# Designing a nanobody against a Weeksellaceae DRBM domain-containing protein

The target is a DRBM domain-containing protein from Weeksellaceae: MVADIEQLKQTIQAKGFRVEHYESPMQFNIIVQTKTGDHCFGEIFTGCNVNERIIIKNRACEKLKELIKQN

The starting nanobody, numbered sequentially along its chain: QVQLQESGGGLVQAGGSLRLSCAASRSLSGAKVTNWYRQPPGMQRELVATINSDGRTYYADSVKGRFTISRDRARNTVYLQMNSLKPEDTGVYYCNALYPSYDPYGYLAYWGQGTQVTVSS

Computed backbone of the complex, before any changes:
């Protein structure tokens, strides 16, 4: 599940994008530098249960995959 | 576009206090969250404090009870009051704001350039 994130980060970095990853009990964020700005994929965990945290991370992974397809 | 500028850093003795400011070129009321991060020498950036759009706050365990994040809506500025400073609080402090984007799962992240805080023993 989380293993996909590290592979996706490496792929994005290999394409020349700068990637920052921040994770704490209160936030999960992956920030990718693009021409139009720094896009954050993630969210504040405040009030989230374990299942909601999984959903948020899976959505971020799907957006990162879309970014990779666009080049 | 949002520009963020930190100020208020400096050299201070252990036990002292500093107040950092983060001024934004546009309203911070539009931001989902505003964060303070710090980067200790030779380490990665770490989250220190958060204030969300409804005013709720969160703090890293290492700063709870010593640091306070606050917002002045009239001045469009977020503050970090740092009391009882320790040498391990030394680092570059960055202001960060996350704004909604067209994508409901994504945000636009803006960073300041950082302000140095050095705490000597």
């Amino acid at each position: 599940m989380v293993a996909d994130i590290e592979q996706l980060k490496q792929t994005i970095q290999a394409k020349g994008f700068r990637v920052e990853h921040y994770e704490s009990p209160m936030q999960f964020n992956i920030i990718v530098q693009t021409k139009t700005g720094d896009h954050c994929f993630g969210e504040i965990f405040t009030g989230c249960n374990v299942n909601e945290r999984i959903i948020i991370k899976n959505r971020a992974c799907e957006k990162l995959k879309e970014l990779i397809k666009q080049n | 576009q949002v520009q963020l500028q930190e100020s208020g850093g400096g050299l201070v003795q252990a036990g002292g206090s500093l107040r950092l400011s983060c001024a934004a070129s546009r309203s911070l009321s539009g931001a989902k969250v505003t964060n303070w991060y710090r980067q200790p020498p030779g380490m990665q950036r770490e989250l220190v404090a958060t204030i969300n759009s409804d005013g709720r706050t969160y703090y890293a365990d290492s700063v709870k009870g010593r640091f306070t994040i606050s917002r002045d809506r009239a001045r469009n500025t977020v503050y970090l009051q740092m009391n009882s400073l320790k040498p391990e609080d030394t680092g570059v402090y960055y202001c960060n704001a996350l704004y909604p984007s067209y994508d409901p799962y994504g945000y636009l992240a803006y960073w300041g350039q950082g302000t140095q805080v050095t705490v000597s023993s």

All structures and binding effects here are model predictions, and experiments might show something different.

1. Should the A109V variant bind worse than the starting nanobody? No, it is predicted to bind better, and it becomes the current lead. The starting design has no reliably modelled position on the target. Now V109, in CDR3, rests against target I31, D38 and C40 and shares a backbone hydrogen bond with D38. Its branched side chain probably anchors the loop better than alanine's single methyl.

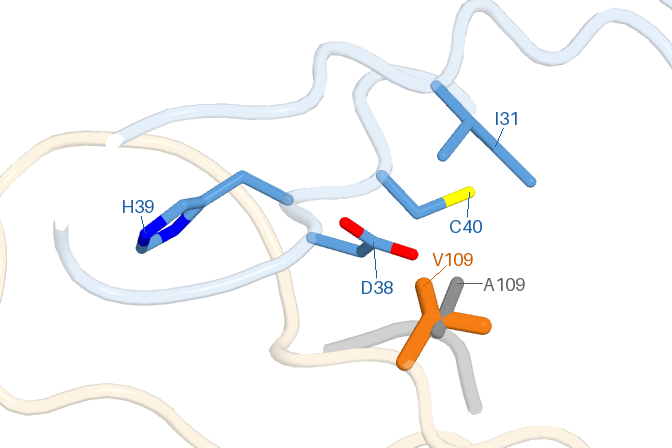
A109V, with the old side chain gray, the new one orange, and target I31, D38, H39 and C40 blue. In every panel, a dashed line is a polar contact in that particular model; the text counts only contacts that most of the models share.

2. What do K32R, D54G and Y58D together do to binding? They enhance predicted binding, and all three are carried forward. In CDR1, K32 had no steady partner, whereas R32 forms a salt bridge with target E43. In CDR2, position 58 moves its contact from target T46 to M26, while position 54 remains unengaged. The new charge pair plausibly helps, but the three effects cannot be separated.

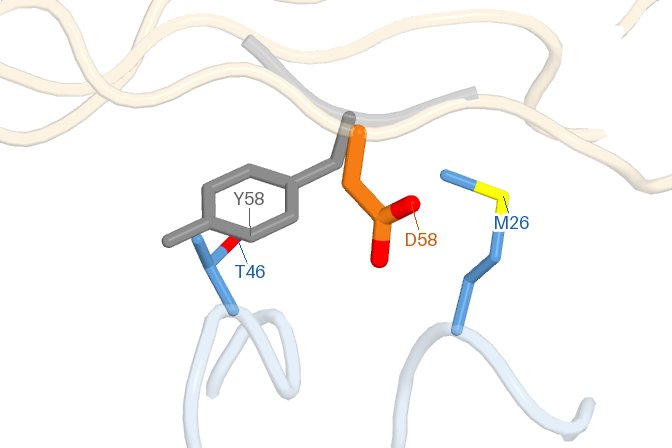
Y58D with target M26 and T46.

3. True or false: the G106Y variant binds less tightly than the current lead? True, it is predicted to bind less tightly and is set aside. In CDR3, glycine only grazes target C40 and F41, while tyrosine lies against H39 and F41 and hydrogen-bonds to H39. However, the nanobody shifts: its Y37 loses a hydrogen bond to target Q27, and its R45 approaches the likewise positive target R18. These costs may outweigh the local gain.

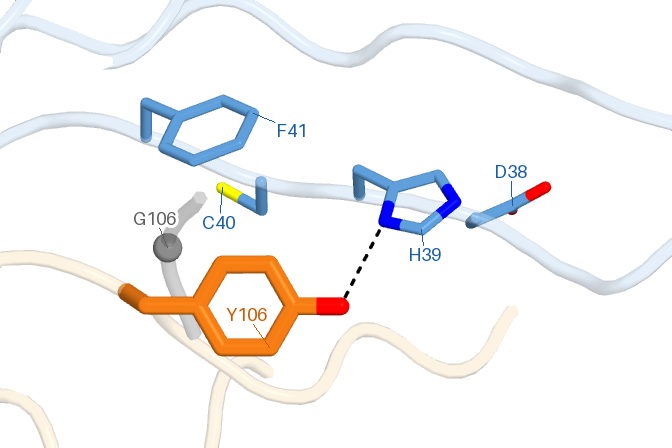
G106Y with target D38, H39, C40 and F41.

4. Should the D58F variant bind worse than the current lead? Yes, it is predicted to bind far worse, so D58 stays. Aspartate touches target M26, but with phenylalanine no convincing complex emerges. Ring size alone is an incomplete explanation, since tyrosine was accommodated here earlier. The position may need a polar group.

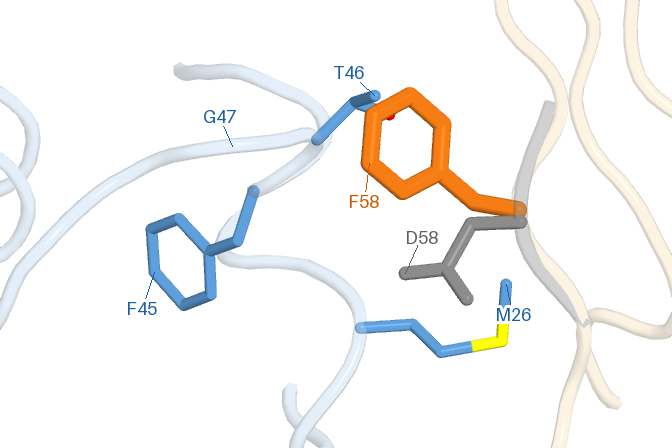
D58F laid onto the earlier design's pose, with target M26, F45, T46 and G47.

5. What does T50Q do to binding? It greatly impairs predicted binding and is dropped. T50, in CDR2, sits against target I44. Glutamine keeps that contact, reaches target M26 and hydrogen-bonds to T46, so the contacts do not explain the loss.

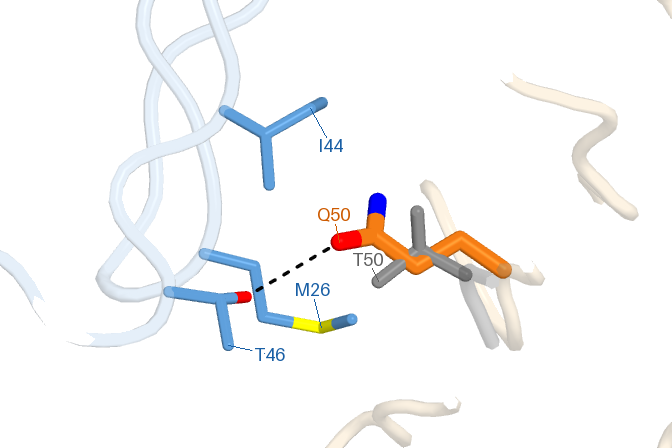
T50Q with target M26, I44 and T46.

6. True or false: combining D58N, G106Y and L108W weakens binding? True, modelled binding is weaker, and the current lead stands. Position 58 still touches target M26, and CDR3 position 108 still touches H39. Y106 again engages target H39 and F41, while binder Y105 trades target F41 and L67 for R59. G106Y is a reasonable suspect, having been unfavorable alone.

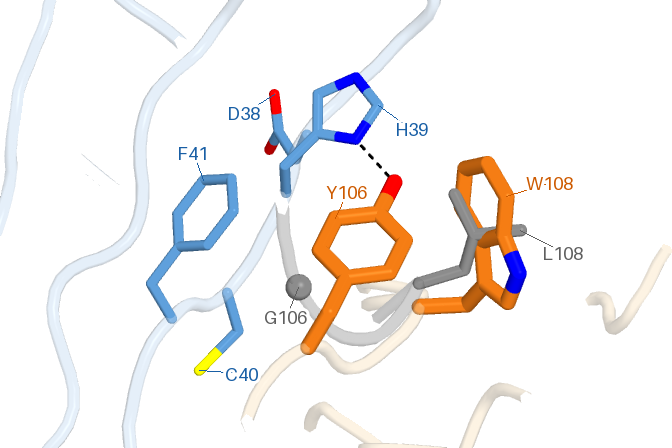
G106Y and L108W with target D38, H39, C40 and F41.

7. Should a variant with D58N, L98F and L108W bind worse than the current lead? No, it is expected to bind better, and it takes over as lead. N58 adds a hydrogen bond to the backbone of target F45. In CDR3, L98 met only target C40, whereas F98 also reaches N29 and I44. W108 spreads across target T36, G37, D38 and H39, where leucine met only H39. Nearby, binder S101 gains a hydrogen bond to target H39. The larger rings probably cover this surface more fully, although no substitution is tested alone.

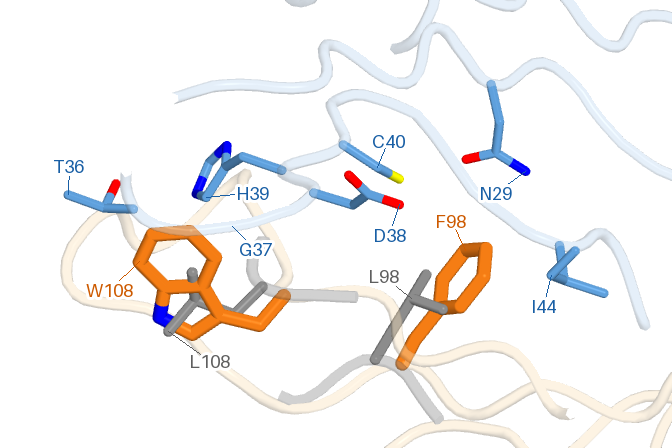
L108W and L98F with target N29, T36, G37, D38, H39, C40 and I44.

8. What do F98I, Y105V and V109L do to binding? They severely impair predicted binding and are discarded. In the current lead, F98 meets target N29, C40 and I44, Y105 leans on target R59, and V109 meets target I31 and C40. The variant cannot be placed with confidence. All three replacements are hydrophobic, which suggests that CDR3 also needs particular shapes.

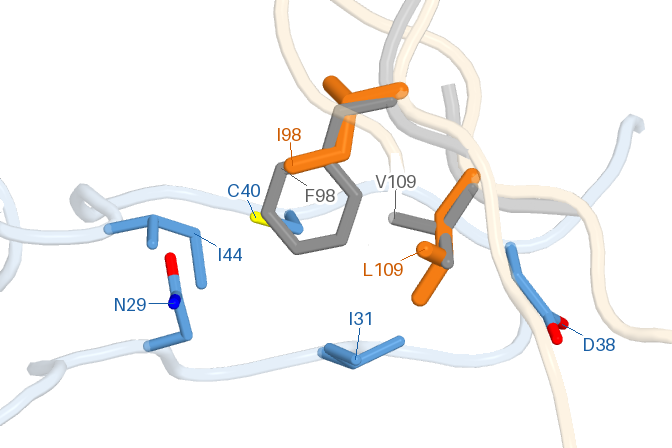
F98I and V109L laid onto the earlier design's pose, with target N29, I31, D38, C40 and I44.

9. True or false: the V109A variant binds less tightly than the current lead? True, its computed binding is far weaker, so valine stays. Alanine lacks the branches that valine presents to target I31 and C40, and the nanobody again has no dependable binding position. This reversal of step 1 suggests that the later gains still rely on V109.

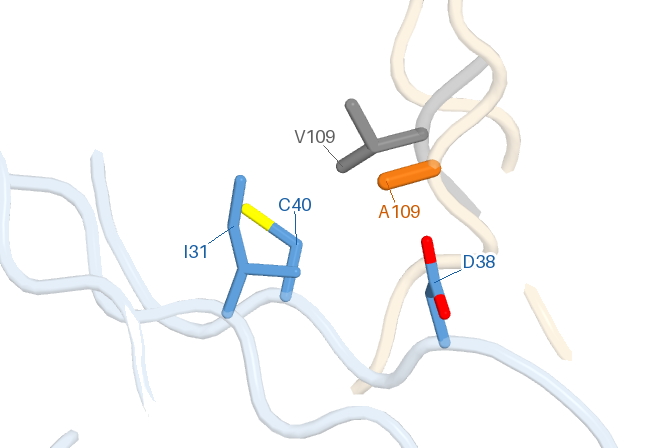
V109A with target I31, D38 and C40.

10. Should a variant with Y102Q, G106M and W108Q bind worse than the current lead? Yes, the prediction is far worse, and none is kept. Position 102 loses its faint contact with target H39, while M106 settles against H39 and F41. Q108 merely brushes target D38, and binder S101 loses its hydrogen bond to H39. Both removing tryptophan's broad face and crowding position 106 could contribute.

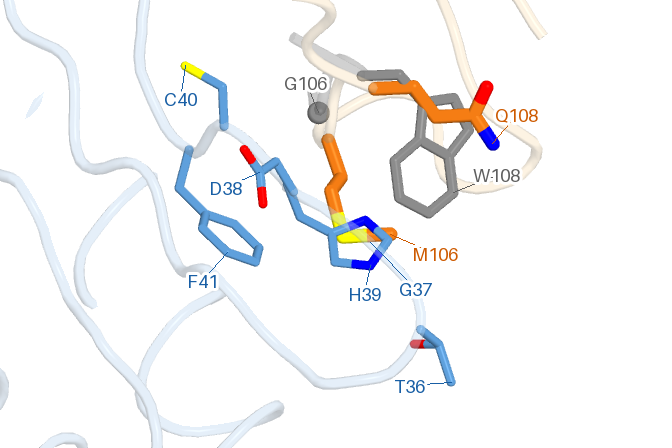
G106M and W108Q with target T36, G37, D38, H39, C40 and F41.

11. What does G106Y do to the binding of the current lead? It impairs predicted binding here too, so glycine remains. Tyrosine turns glancing contacts with target H39 and F41 into firmer ones. Yet binder S101 loses its hydrogen bond to H39, and binder D103 no longer nestles against target F41 and K63. Glycine probably leaves its neighbors room to engage.

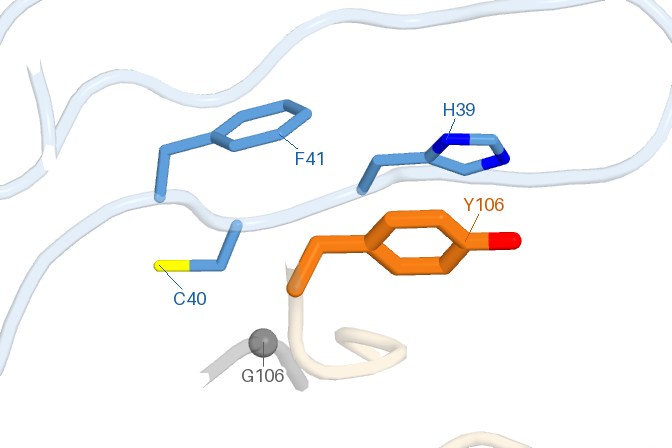
G106Y with target H39, C40 and F41.

12. True or false: combining N35I, Y59I and S101H weakens binding? True, predicted binding is much weaker, and the lead is unchanged. Binder N35 and Y59 only skim target I44 and M26, respectively, while S101 hydrogen-bonds to target H39. The variant has no well-defined placement. Disturbing the serine's bond may matter, but the other substitutions could also alter the nanobody's own structure.

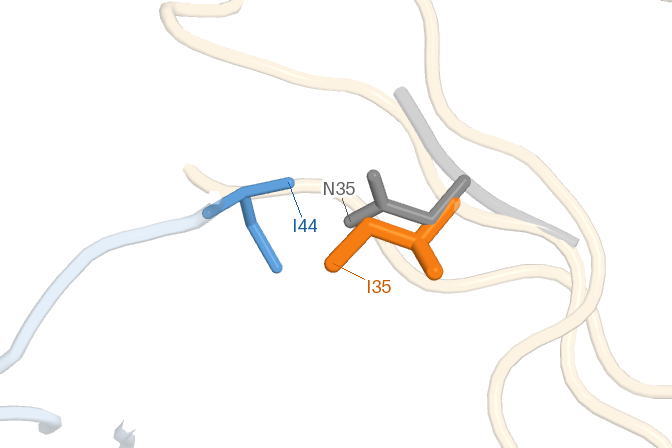
N35I laid onto the earlier design's pose, with target I44.

13. Should a variant with T50I, N58I and S101V bind worse than the current lead? Yes, it is expected to bind far worse and is dropped. T50 touches target I44, while N58 and S101 hydrogen-bond to target F45 and H39, respectively. The nonpolar replacements cannot form side-chain hydrogen bonds, which may be why no reliable complex is found.

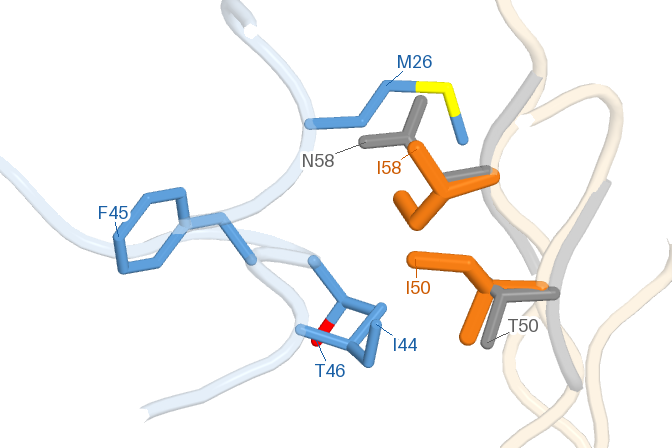
N58I and T50I laid onto the earlier design's pose, with target M26, I44, F45 and T46.

14. What do T50P, N52L and Y107K do to binding? They sharply impair modelled binding and are not adopted. Beforehand, T50 meets target I44, N52 grazes target T46, and Y107 shares a backbone hydrogen bond with target C40. Afterward, the nanobody's position is uncertain. Proline may distort the strand leading into CDR2, though its effect is not isolated.

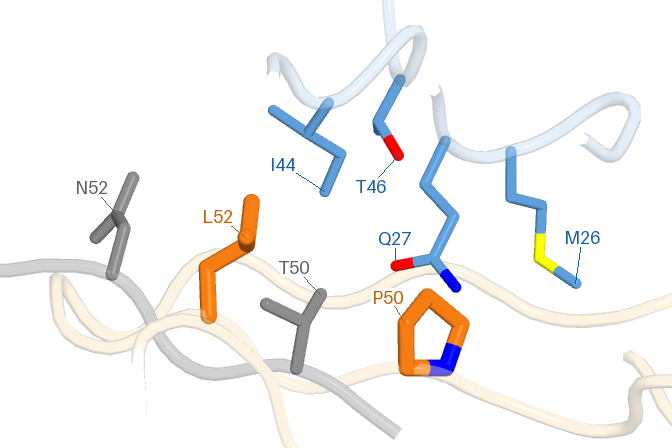
T50P and N52L with target M26, Q27, I44 and T46.

15. True or false: the R32N variant binds less tightly than the current lead? True, it is predicted to bind far less tightly, so R32 stays. Short, neutral asparagine cannot reproduce arginine's salt bridge with target E43, and no trustworthy binding arrangement remains. This single substitution supports an important role for the charge pair.

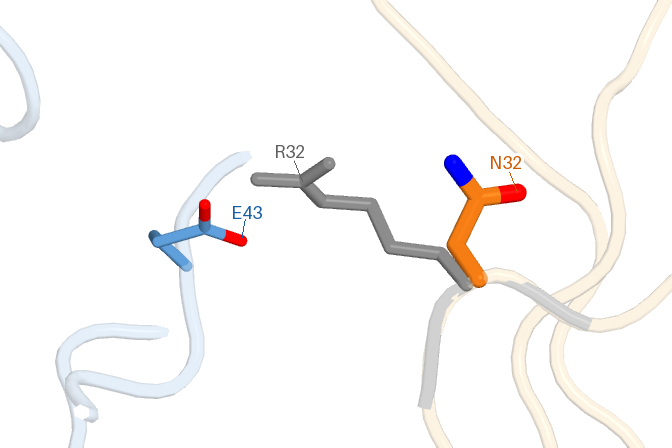
R32N laid onto the earlier design's pose, with target E43.

16. Should the D103E variant bind worse than the current lead? Yes, its predicted binding is worse, and D103 is retained. Glutamate keeps the salt bridge with target K63 but loses contact with F41. Binder Y105 and Y107 gain hydrogen bonds to target G42 and E43, apparently without compensating. The shorter acid seems better suited to meeting F41 and K63 at once.

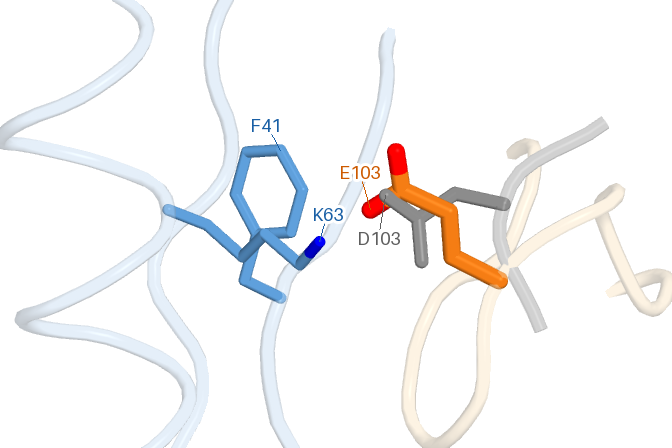
D103E with target F41 and K63.

The best design overall comes from step 7 and carries K32R, D54G, Y58N, L98F, L108W and A109V relative to the start. It is predicted to bind far better than the starting nanobody, with moderate confidence in the modelled interface.

Its sequence is: QVQLQESGGGLVQAGGSLRLSCAASRSLSGARVTNWYRQPPGMQRELVATINSGGRTNYADSVKGRFTISRDRARNTVYLQMNSLKPEDTGVYYCNAFYPSYDPYGYWVYWGQGTQVTVSS

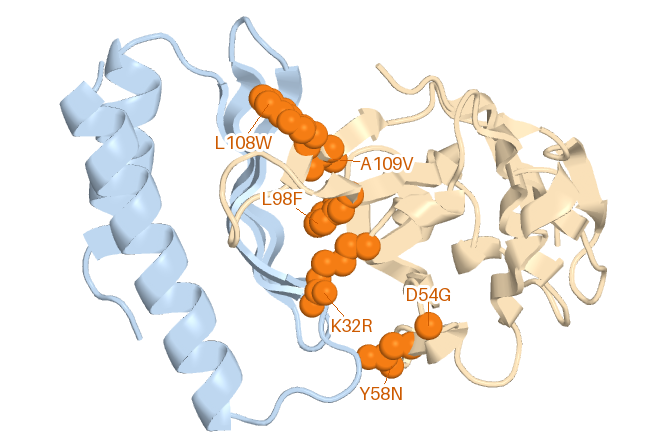
The final complex, with the target pale blue, the binder pale orange, and side chains that differ from the start as orange spheres.

The predictions favor a binder whose CDR3 follows target residues T36 to F41, with backbone hydrogen bonds from binder positions 107 and 109. They favor valine at 109 against target I31 and C40, and arginine at 32 opposite target E43. At binder position 103, aspartate suits target F41 and K63 better than glutamate does.

Broad aromatic side chains at binder positions 98 and 108, and small hydrogen-bonding ones at 58 and 101, also appear favorable, though that evidence comes mostly from combined substitutions. Binder framework residues Y37, R45, L47 and W111, which are never varied, extend the interface over target E20, Y22, M26 and Q27.

The predictions disfavor bulk in place of binder G106, phenylalanine at 58, glutamine in place of T50, and shortening V109 to alanine or R32 to asparagine. Extra contacts at one position are best weighed against what its neighbors lose.